Designing a minibinder for Enhancer of rudimentary homolog

The target is Enhancer of rudimentary homolog from the mojavensis species complex.

Target sequence: MPHIIVLLQSTHHWASRTYLEYESIDDCMDALCRIFEGFMRLKNLYVDNKNYLLELFNFLDTLEDISCVVMQGDSNMYTPHNKLWIKEQLFLRLDRLDCDGMGY

Starting binder, 94 residues: MEKEIEKVLIDENGNPYKNYAHSQDFEKKGKKYPRVILIRLDENGKIVGNFLLFKVNEDGTLELQKLGTVTVDSIDELFKAADEYDEAIEKALQ

Modelled complex:
């Protein structure tokens, strides 16, 4: 079983229900960023670095639904999380990448 | 169907996601048992369905009760397998 399963519905149509699987929360957050950036490129939209996180969160708010379940250790127990938690993890991931990649 | 695909998310390579999630709640004696079917295509183009049954604990955590996996050639075969799986759940929860 994957460590995290994201359950997502992008539109009001049930056929837009999809899932994403990742082996870590960090991989999941990186993938959500890439999906957002791919959506922006497809729409020929520019994302200002200064507003990146705001635009990312606005993108998540356009989805009909998003949630996830996270495995507790290597067990059969999962913790469900909502969109707010996902936004918090995205903030923490992006803040950590800034610090790691920076000489400032 | 094709117009509905226009509204699905695009992966980093510009291709539509072809994964599908279907959920249904089973309930017995006030306890909830969410059932999720995770549907994807494998590298040979066959349909893979992963059947997850959870029990919702009082602290809100989900305990995986049963995992079933099928590989089929058509969506009709998948839905037949889902009906059989759902019947088994209903009998186990009675």
């Amino acid at each position: 079983m994957p460590h995290i399963i994201v359950l997502l519905q992008s539109t009001h149509h049930w056929a837009s229900r999809t899932y994403l699987e990742y082996e870590s929360i960090d991989d999941c957050m990186d993938a959500l960023c890439r999906i957002f950036e791919g959506f922006m490129r497809l729409k020929n939209l520019y994302v200002d670095n200064k507003n990146y996180l705001l635009e990312l969160f606005n993108f998540l708010d356009t989805l009909e639904d998003i949630s996830c379940v996270v495995m507790q250790g290597d067990s059969n127990m999962y913790t469900p999380h909502n969109k707010l938690w996902i936004k918090e993890q995205l903030f923490l991931r992006l803040d950590r990448l800034d610090c790691d990649g920076m000489g400032y | 169907m094709e117009k509905e695909i226009e509204k699905v998310l695009i992966d980093e390579n510009g291709n539509p996601y072809k994964n599908y999630a279907h959920s249904q709640d089973f309930e017995k004696k006030g306890k909830k048992y969410p059932r999720v079917i995770l549907i994807r295509l494998d590298e040979n183009g066959k349909i893979v369905g992963n059947f997850l049954l959870f029990k919702v604990n009082e602290d809100g955590t989900l305990e995986l009760q049963k995992l079933g996996t099928v590989t089929v050639d058509s969506i009709d075969e998948l839905f037949k397998a889902a009906d059989e799986y759902d019947e088994a759940i209903e009998k186990a929860l009675q």

Every structure and effect described here comes from computational prediction rather than measurement.

1. Does the T61N candidate gain or lose affinity compared with the starting binder? Result: It is predicted to lose a great deal. Binder T61, in strand 4, only brushes target Q72 and M77 through P80, yet with asparagine the binder cannot be placed reliably. Such light contacts do not explain the loss, though asparagine generally suits a strand less well than threonine. The starting binder remains the working design.

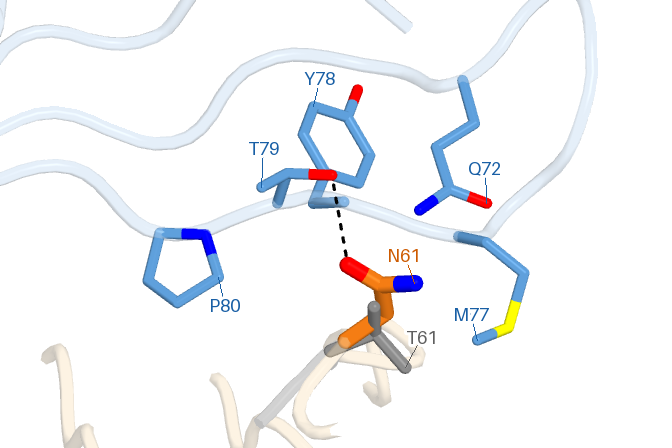
T61N near target Q72 and M77 through P80, with the old side chain gray, the new one orange and target residues blue. Dashes in these pictures mark polar contacts in a single prediction; the text counts only contacts that most of the models share.

2. Would K18N+Y20I be worth keeping? Result: No, predicted binding declines steeply. Binder K18 is a loop residue with no lasting target contact, while binder Y20, in strand 1, rests against target A15. The candidate has no dependable bound pose. Losing the aromatic ring is a plausible cause, but this pair cannot separate the two substitutions.

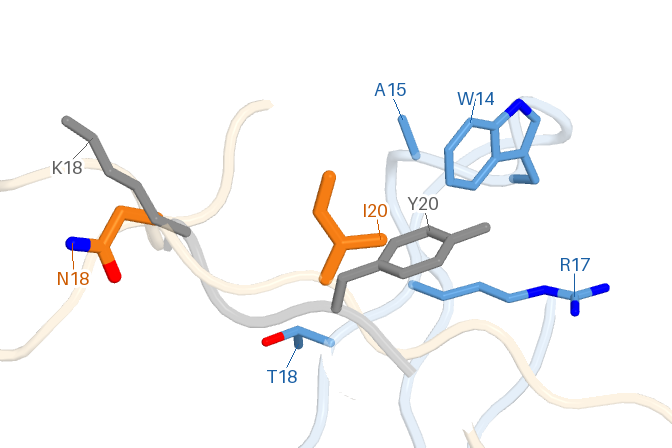
K18N+Y20I with target W14, A15, R17 and T18.

3. Does M1P+N19K weaken or strengthen the binder's grip? Result: It strengthens the modelled grip. Proline at the binder's first position grazes target W14, where methionine had no regular partner. In strand 1, binder K19 keeps the backbone hydrogen bond to target T18 and the packing against target Y19, but gives up asparagine's bond to the Y19 backbone. Contacts with target L42 and I5 also disappear, so the gain has no obvious explanation. This becomes the working design.

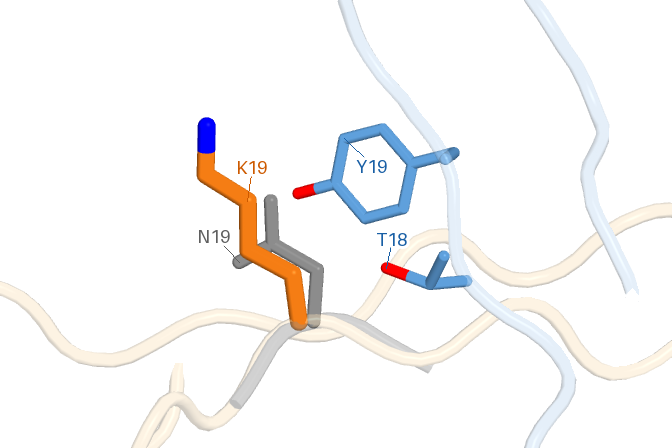
N19K beside target T18 and Y19.

4. Does K18N+I39V make a better or a worse binder? Result: A better one, as predicted. Binder position 18 still has no stable contact, and the smaller valine in strand 2 skims target Y19 just as isoleucine did. The pose shifts, so the benefit may lie in how the binder sits as a whole. Both substitutions are carried forward, and the tolerance of K18N here casts suspicion on Y20I in candidate 2.

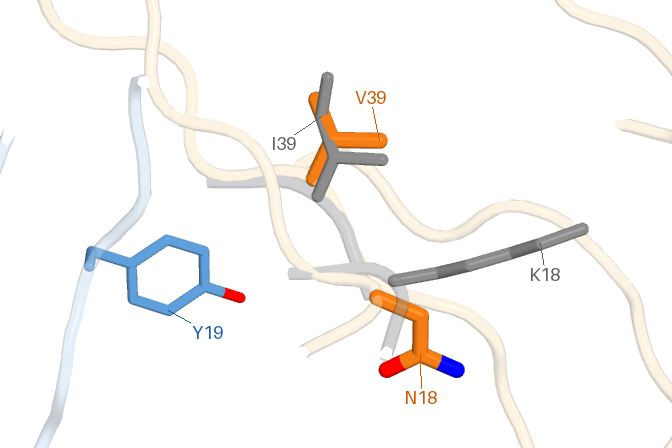
K18N+I39V with target Y19.

5. What is the verdict on S23L+A92V? Result: Strongly detrimental in the prediction. Neither binder position, in strand 1 and helix 2 respectively, holds onto the target before or after. Elsewhere, backbone hydrogen bonds form with target R17 and Y19, but binder L52 leaves target M1 and binder F54 leaves target Y78. The bulkier side chains may act indirectly, through the binder's own packing. The pair is dropped.

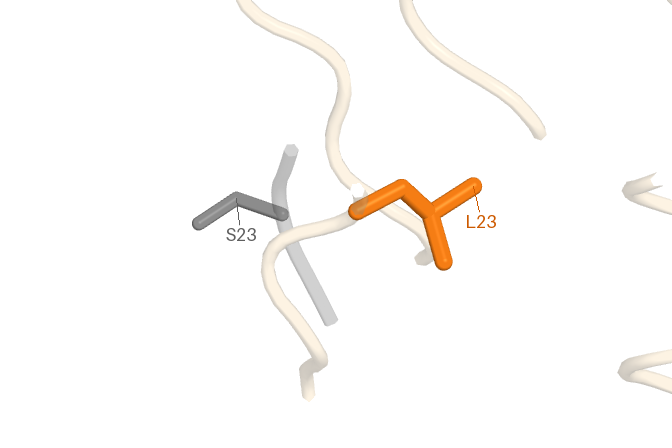
S23L, with the old binder laid onto the new pose and no target residue close enough to draw.

6. Is E2I+L52Y affinity-enhancing, affinity-reducing or neutral? Result: It is computed to reduce affinity sharply. Binder position 2 goes from brushing target H13 to lying against target S10 and T11. In strand 3, the new tyrosine trades leucine's contact with target M1 for target I5 and Y78. Meanwhile binder F54 loses target Y78 and binder L9 loses target L8. The new contacts may come at the expense of better ones, and neither substitution is kept.

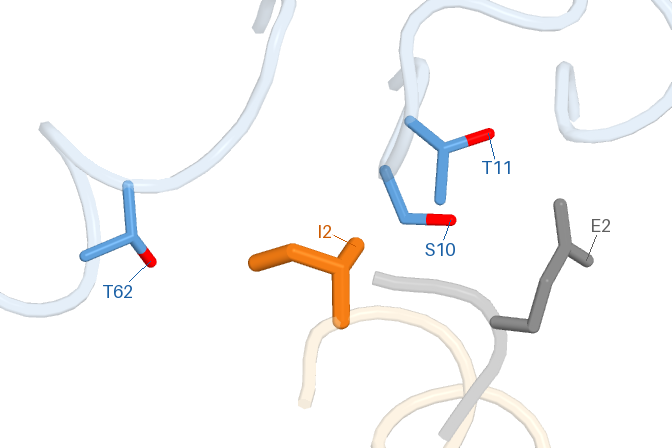
E2I near target S10, T11 and T62, with the old binder laid onto the new pose.

7. Does the K19R+L62D candidate gain or lose affinity? Result: It loses predicted affinity. Binder R19 bonds to the backbone of target A15, replacing lysine's contacts with target T18 and Y19. In strand 4, binder L62 lies against target Y78 and P80 and pairs its backbone with Y78. Aspartate keeps only the P80 contact, and the pose moves. A short, charged side chain probably suits this nonpolar patch poorly, although arginine may share the blame. The working design stands.

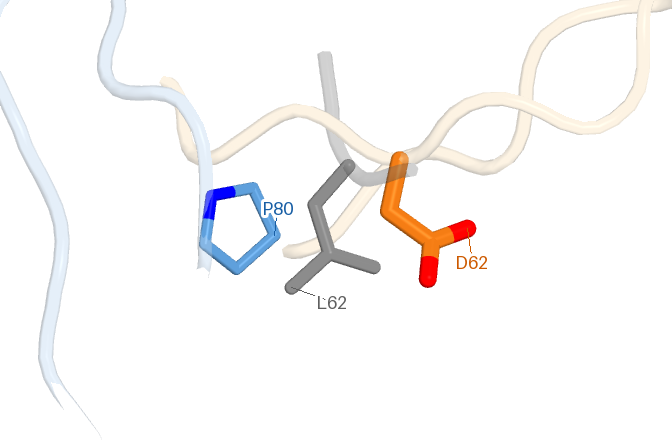
L62D beside target P80, with the old binder laid onto the new pose.

8. Would V36L be worth adopting? Result: Yes, binding is expected to improve. Valine at this position in binder strand 2 makes no consistent target contact, whereas leucine reaches target L7. Its extra length probably lets the two nonpolar side chains shield each other from water. The gain comes even though binder L9 loses target L8, and it belongs to this single substitution. L36 joins the working design.

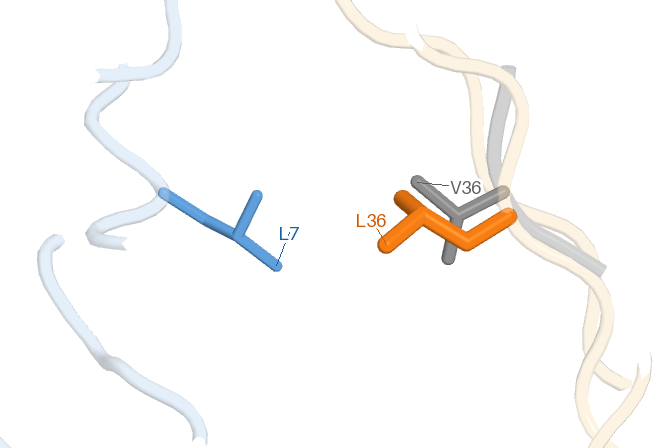
V36L beside target L7.

9. Does Y20I+L62Y tighten or loosen the grip? Result: The predicted grip is far looser. In the working design, binder Y20 now lies across target L7, R17, T18 and Y19 and makes a backbone hydrogen bond with R17, while binder L62 holds target Y78 and P80. With both replaced, no convincing complex emerges. Either change could be responsible, and both are discarded.

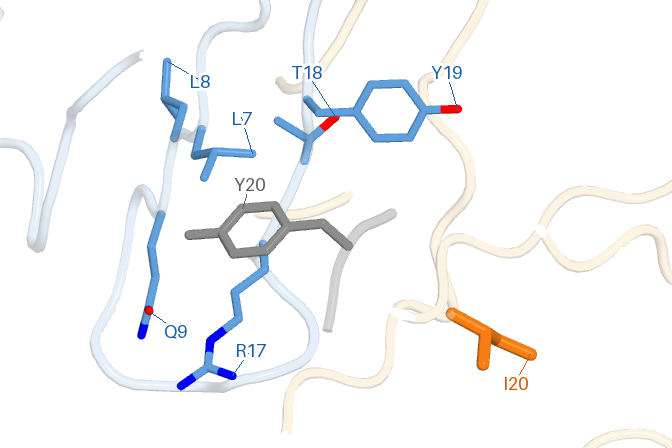
Y20I near target L7 through Q9 and R17 through Y19, with the candidate laid onto the earlier design's pose.

10. Does Y20I alone make a better or a worse binder? Result: A much worse one, by prediction. Isoleucine only grazes target R17, T18 and Y19, losing tyrosine's contact with target L7 and the backbone bond to R17. The pose shifts, and neighbouring binder N18 and K19 lose contacts too. A compact, branched side chain apparently cannot cover the surface that the flat ring spans. This substitution could by itself account for candidates 2 and 9, and Y20 stays.

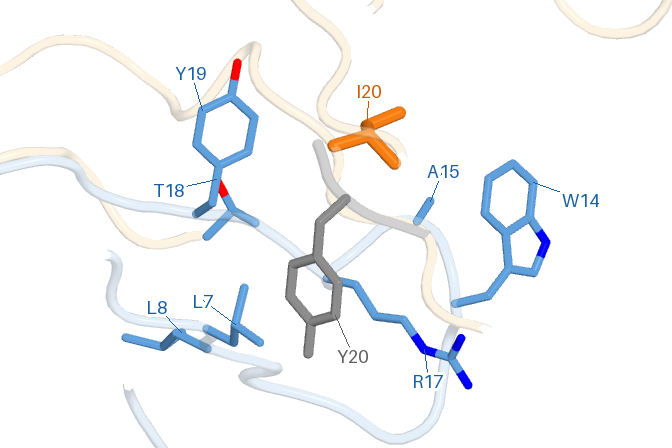
Y20I with target L7, L8, W14, A15 and R17 through Y19.

11. What is the verdict on I5L? Result: Neutral, with predicted binding about the same. In binder helix 1, isoleucine has no persistent target contact, while leucine settles against target S10 and F39. Binder V8 also picks up target L42. Added contacts evidently need not improve a design, and the substitution is not adopted here.

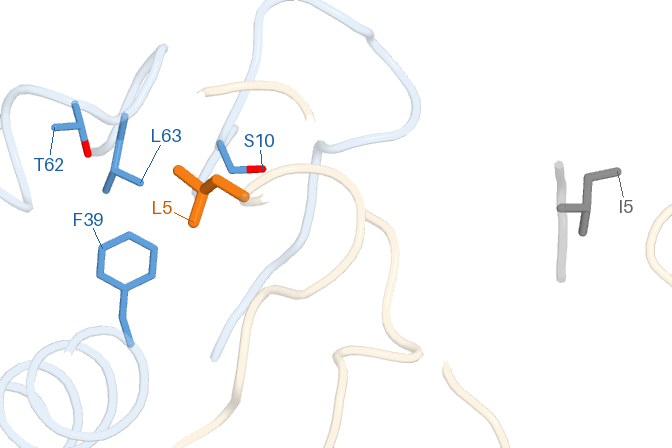
I5L near target S10, F39, T62 and L63, with the old binder laid onto the new pose.

12. How would you classify the effect of N18H+V39R on affinity? Result: Strongly affinity-reducing in the model. Binder N18 by now rests against target Y19, and histidine loses that contact. Arginine in strand 2 merely brushes target Y19, as valine did, adding bulk and charge without a new partner. The pose changes and binder Y20 comes away from target L7 and R17, which may be the main cost. Neither substitution is retained.

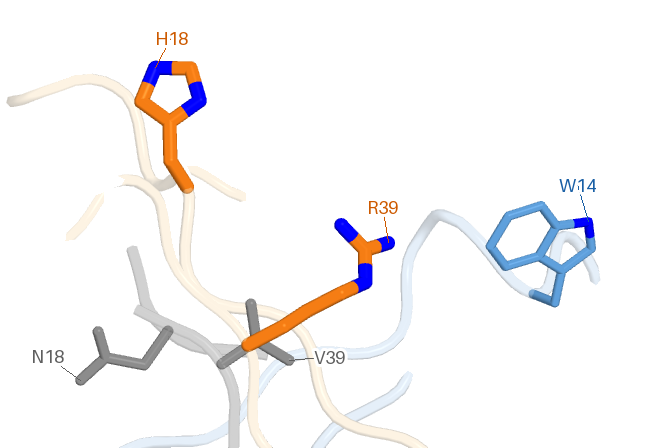
N18H+V39R with target W14, the old binder laid onto the new pose.

13. Does the L38I+L62W candidate gain or lose affinity? Result: A large loss is predicted. Isoleucine in binder strand 2 preserves the contact with target Y19. Tryptophan keeps the backbone bond to target Y78 and touches target V69 and P80, but no longer packs against Y78. Binder Y20 also loses target L7 and T18. The large ring may disturb the fit further along the interface, though its effect is not isolated. The working design is unchanged.

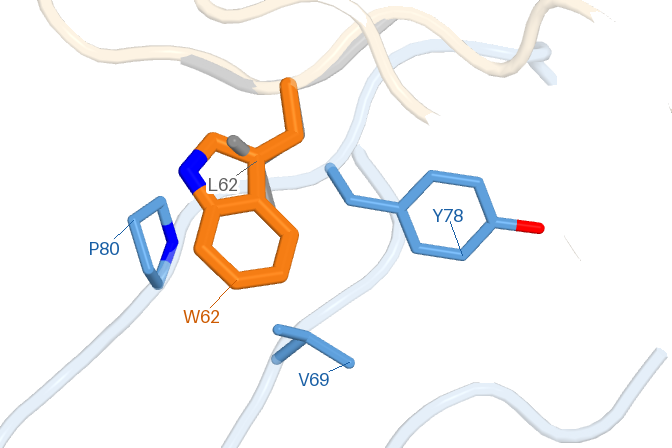
L62W among target V69, Y78 and P80.

14. Would R40Q+L62F be worth keeping? Result: No, computed binding declines. Binder position 40, in strand 2, only skims target Y19 with either side chain. Phenylalanine retains all of leucine's contacts with target Y78 and P80 and adds target V69. However, the pose shifts, binder Y20 loses target L7, and binder N18 loses target Y19. As with tryptophan, a contact gained at position 62 accompanies losses around strand 1.

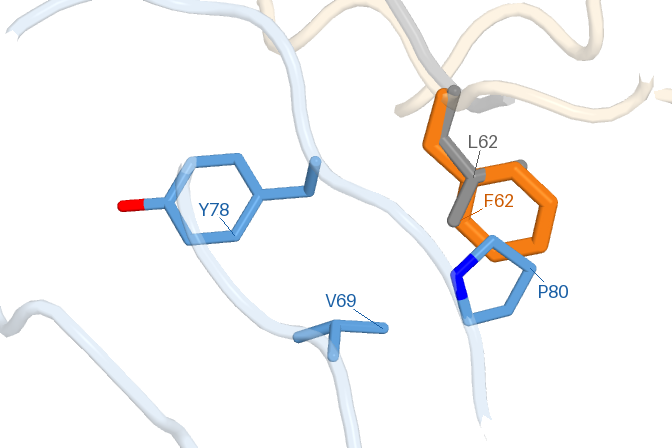
L62F among target V69, Y78 and P80.

15. Does L38A+T61V weaken or strengthen the grip? Result: It greatly weakens the predicted grip, leaving no trustworthy pose. Alanine removes most of the binder side chain that lay against target Y19. Valine keeps threonine's branched shape beside target M77 through P80 but lacks its hydroxyl. Since T61N also fared badly, threonine itself may matter, though L38A could explain this loss alone. Both are set aside.

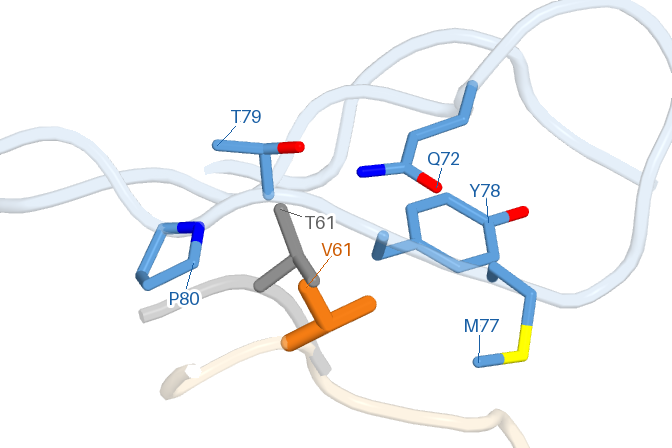
T61V near target Q72 and M77 through P80.

16. Does V39A+F54H make a better or a worse binder? Result: It is expected to be far worse. Binder position 39 still just touches target Y19, but histidine in strand 3 loses phenylalanine's packing against target Y78. Strand 4 slips, so that binder L64 takes over the backbone bond to target Y78 from binder L62 and gives up its own bond to target N76. This suggests that F54 helps hold the strand pairing in place, although V39A may contribute. The pair is dropped.

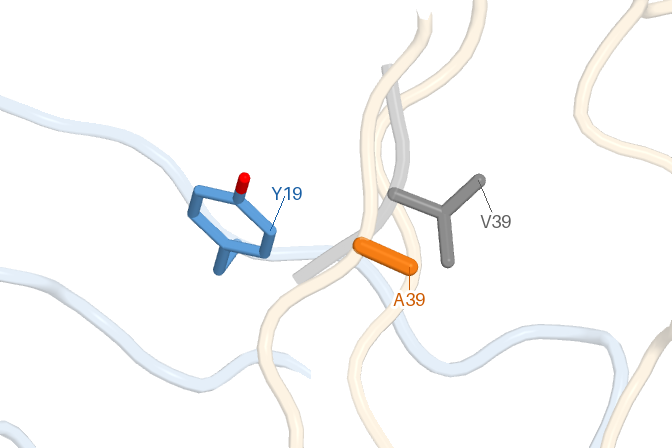
V39A near target Y19.

17. What is the verdict on I5L+N15G? Result: Beneficial, according to the prediction. Binder L5 meets target S10, F39 and F59, where isoleucine had no firm contact. Along the same helix, binder E4 gains target F39 and L42, and binder V8 gains target I35. Loop position 15 has no steady contact as either residue. Because I5L alone was neutral, the gain seems to need glycine, whose flexible backbone may let helix 1 settle against the target. This becomes the working design.

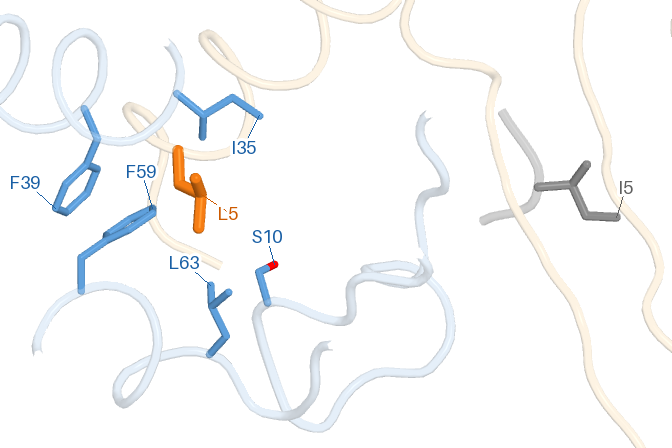
I5L near target S10, I35, F39, F59 and L63, with the old binder laid onto the new pose.

18. Is Y20E+G60L affinity-enhancing, affinity-reducing or neutral? Result: Markedly affinity-reducing, as modelled. Glutamate loses target L7 and only brushes target R17, T18 and Y19, much as isoleucine did, again suggesting a need for the ring. In binder strand 4, leucine loses glycine's slight touch on target P80. Binder L52 and F54 also let go of target M1 and Y78. Neither substitution is kept.

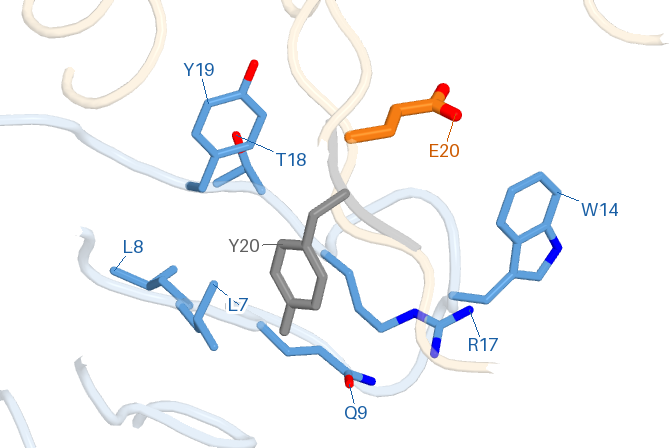
Y20E with target L7 through Q9, W14 and R17 through Y19.

The best design is candidate 17, which carries M1P+I5L+N15G+K18N+N19K+V36L+I39V. It is predicted to bind far better than the starting binder, and its interface is modelled with confidence.

Final sequence: PEKELEKVLIDENGGPYNKYAHSQDFEKKGKKYPRLILVRLDENGKIVGNFLLFKVNEDGTLELQKLGTVTVDSIDELFKAADEYDEAIEKALQ

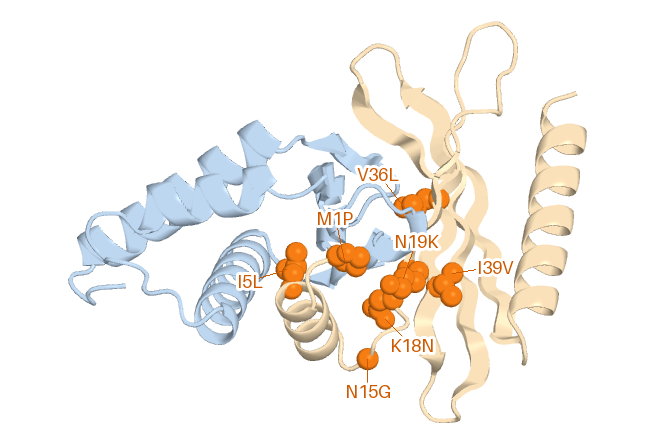
The whole final complex, with the target pale blue, the binder pale orange and side chains that differ from the start as orange spheres.

So what does this target want? Around target L7 and R17 through Y19, the predictions favor tyrosine at binder position 20 and a leucine at 36 long enough to reach L7, the two preferences shown by single substitutions. Binder N18 and L38 support them by packing against target Y19, while V39 bonds to it through the backbone.

Around target Y78 and P80, they favor keeping nonpolar F54 and L62, with the backbones of binder L62 and L64 paired to target Y78 and N76. Binder T61 is best retained despite its light contact. Every charged or aromatic replacement of L62 accompanied a predicted loss, although none was tried alone.

Along helix 1, the favored design sets nonpolar L5, V8 and L9 against a surface that includes target I35, F39 and F59, with glycine in the following loop. Binder E12 adds a salt bridge to target R34 and a hydrogen bond to target Y22.

The predictions argue against removing the ring at binder position 20, and against added bulk or polarity that gains a local contact while pulling binder Y20 from target L7 or binder F54 from target Y78.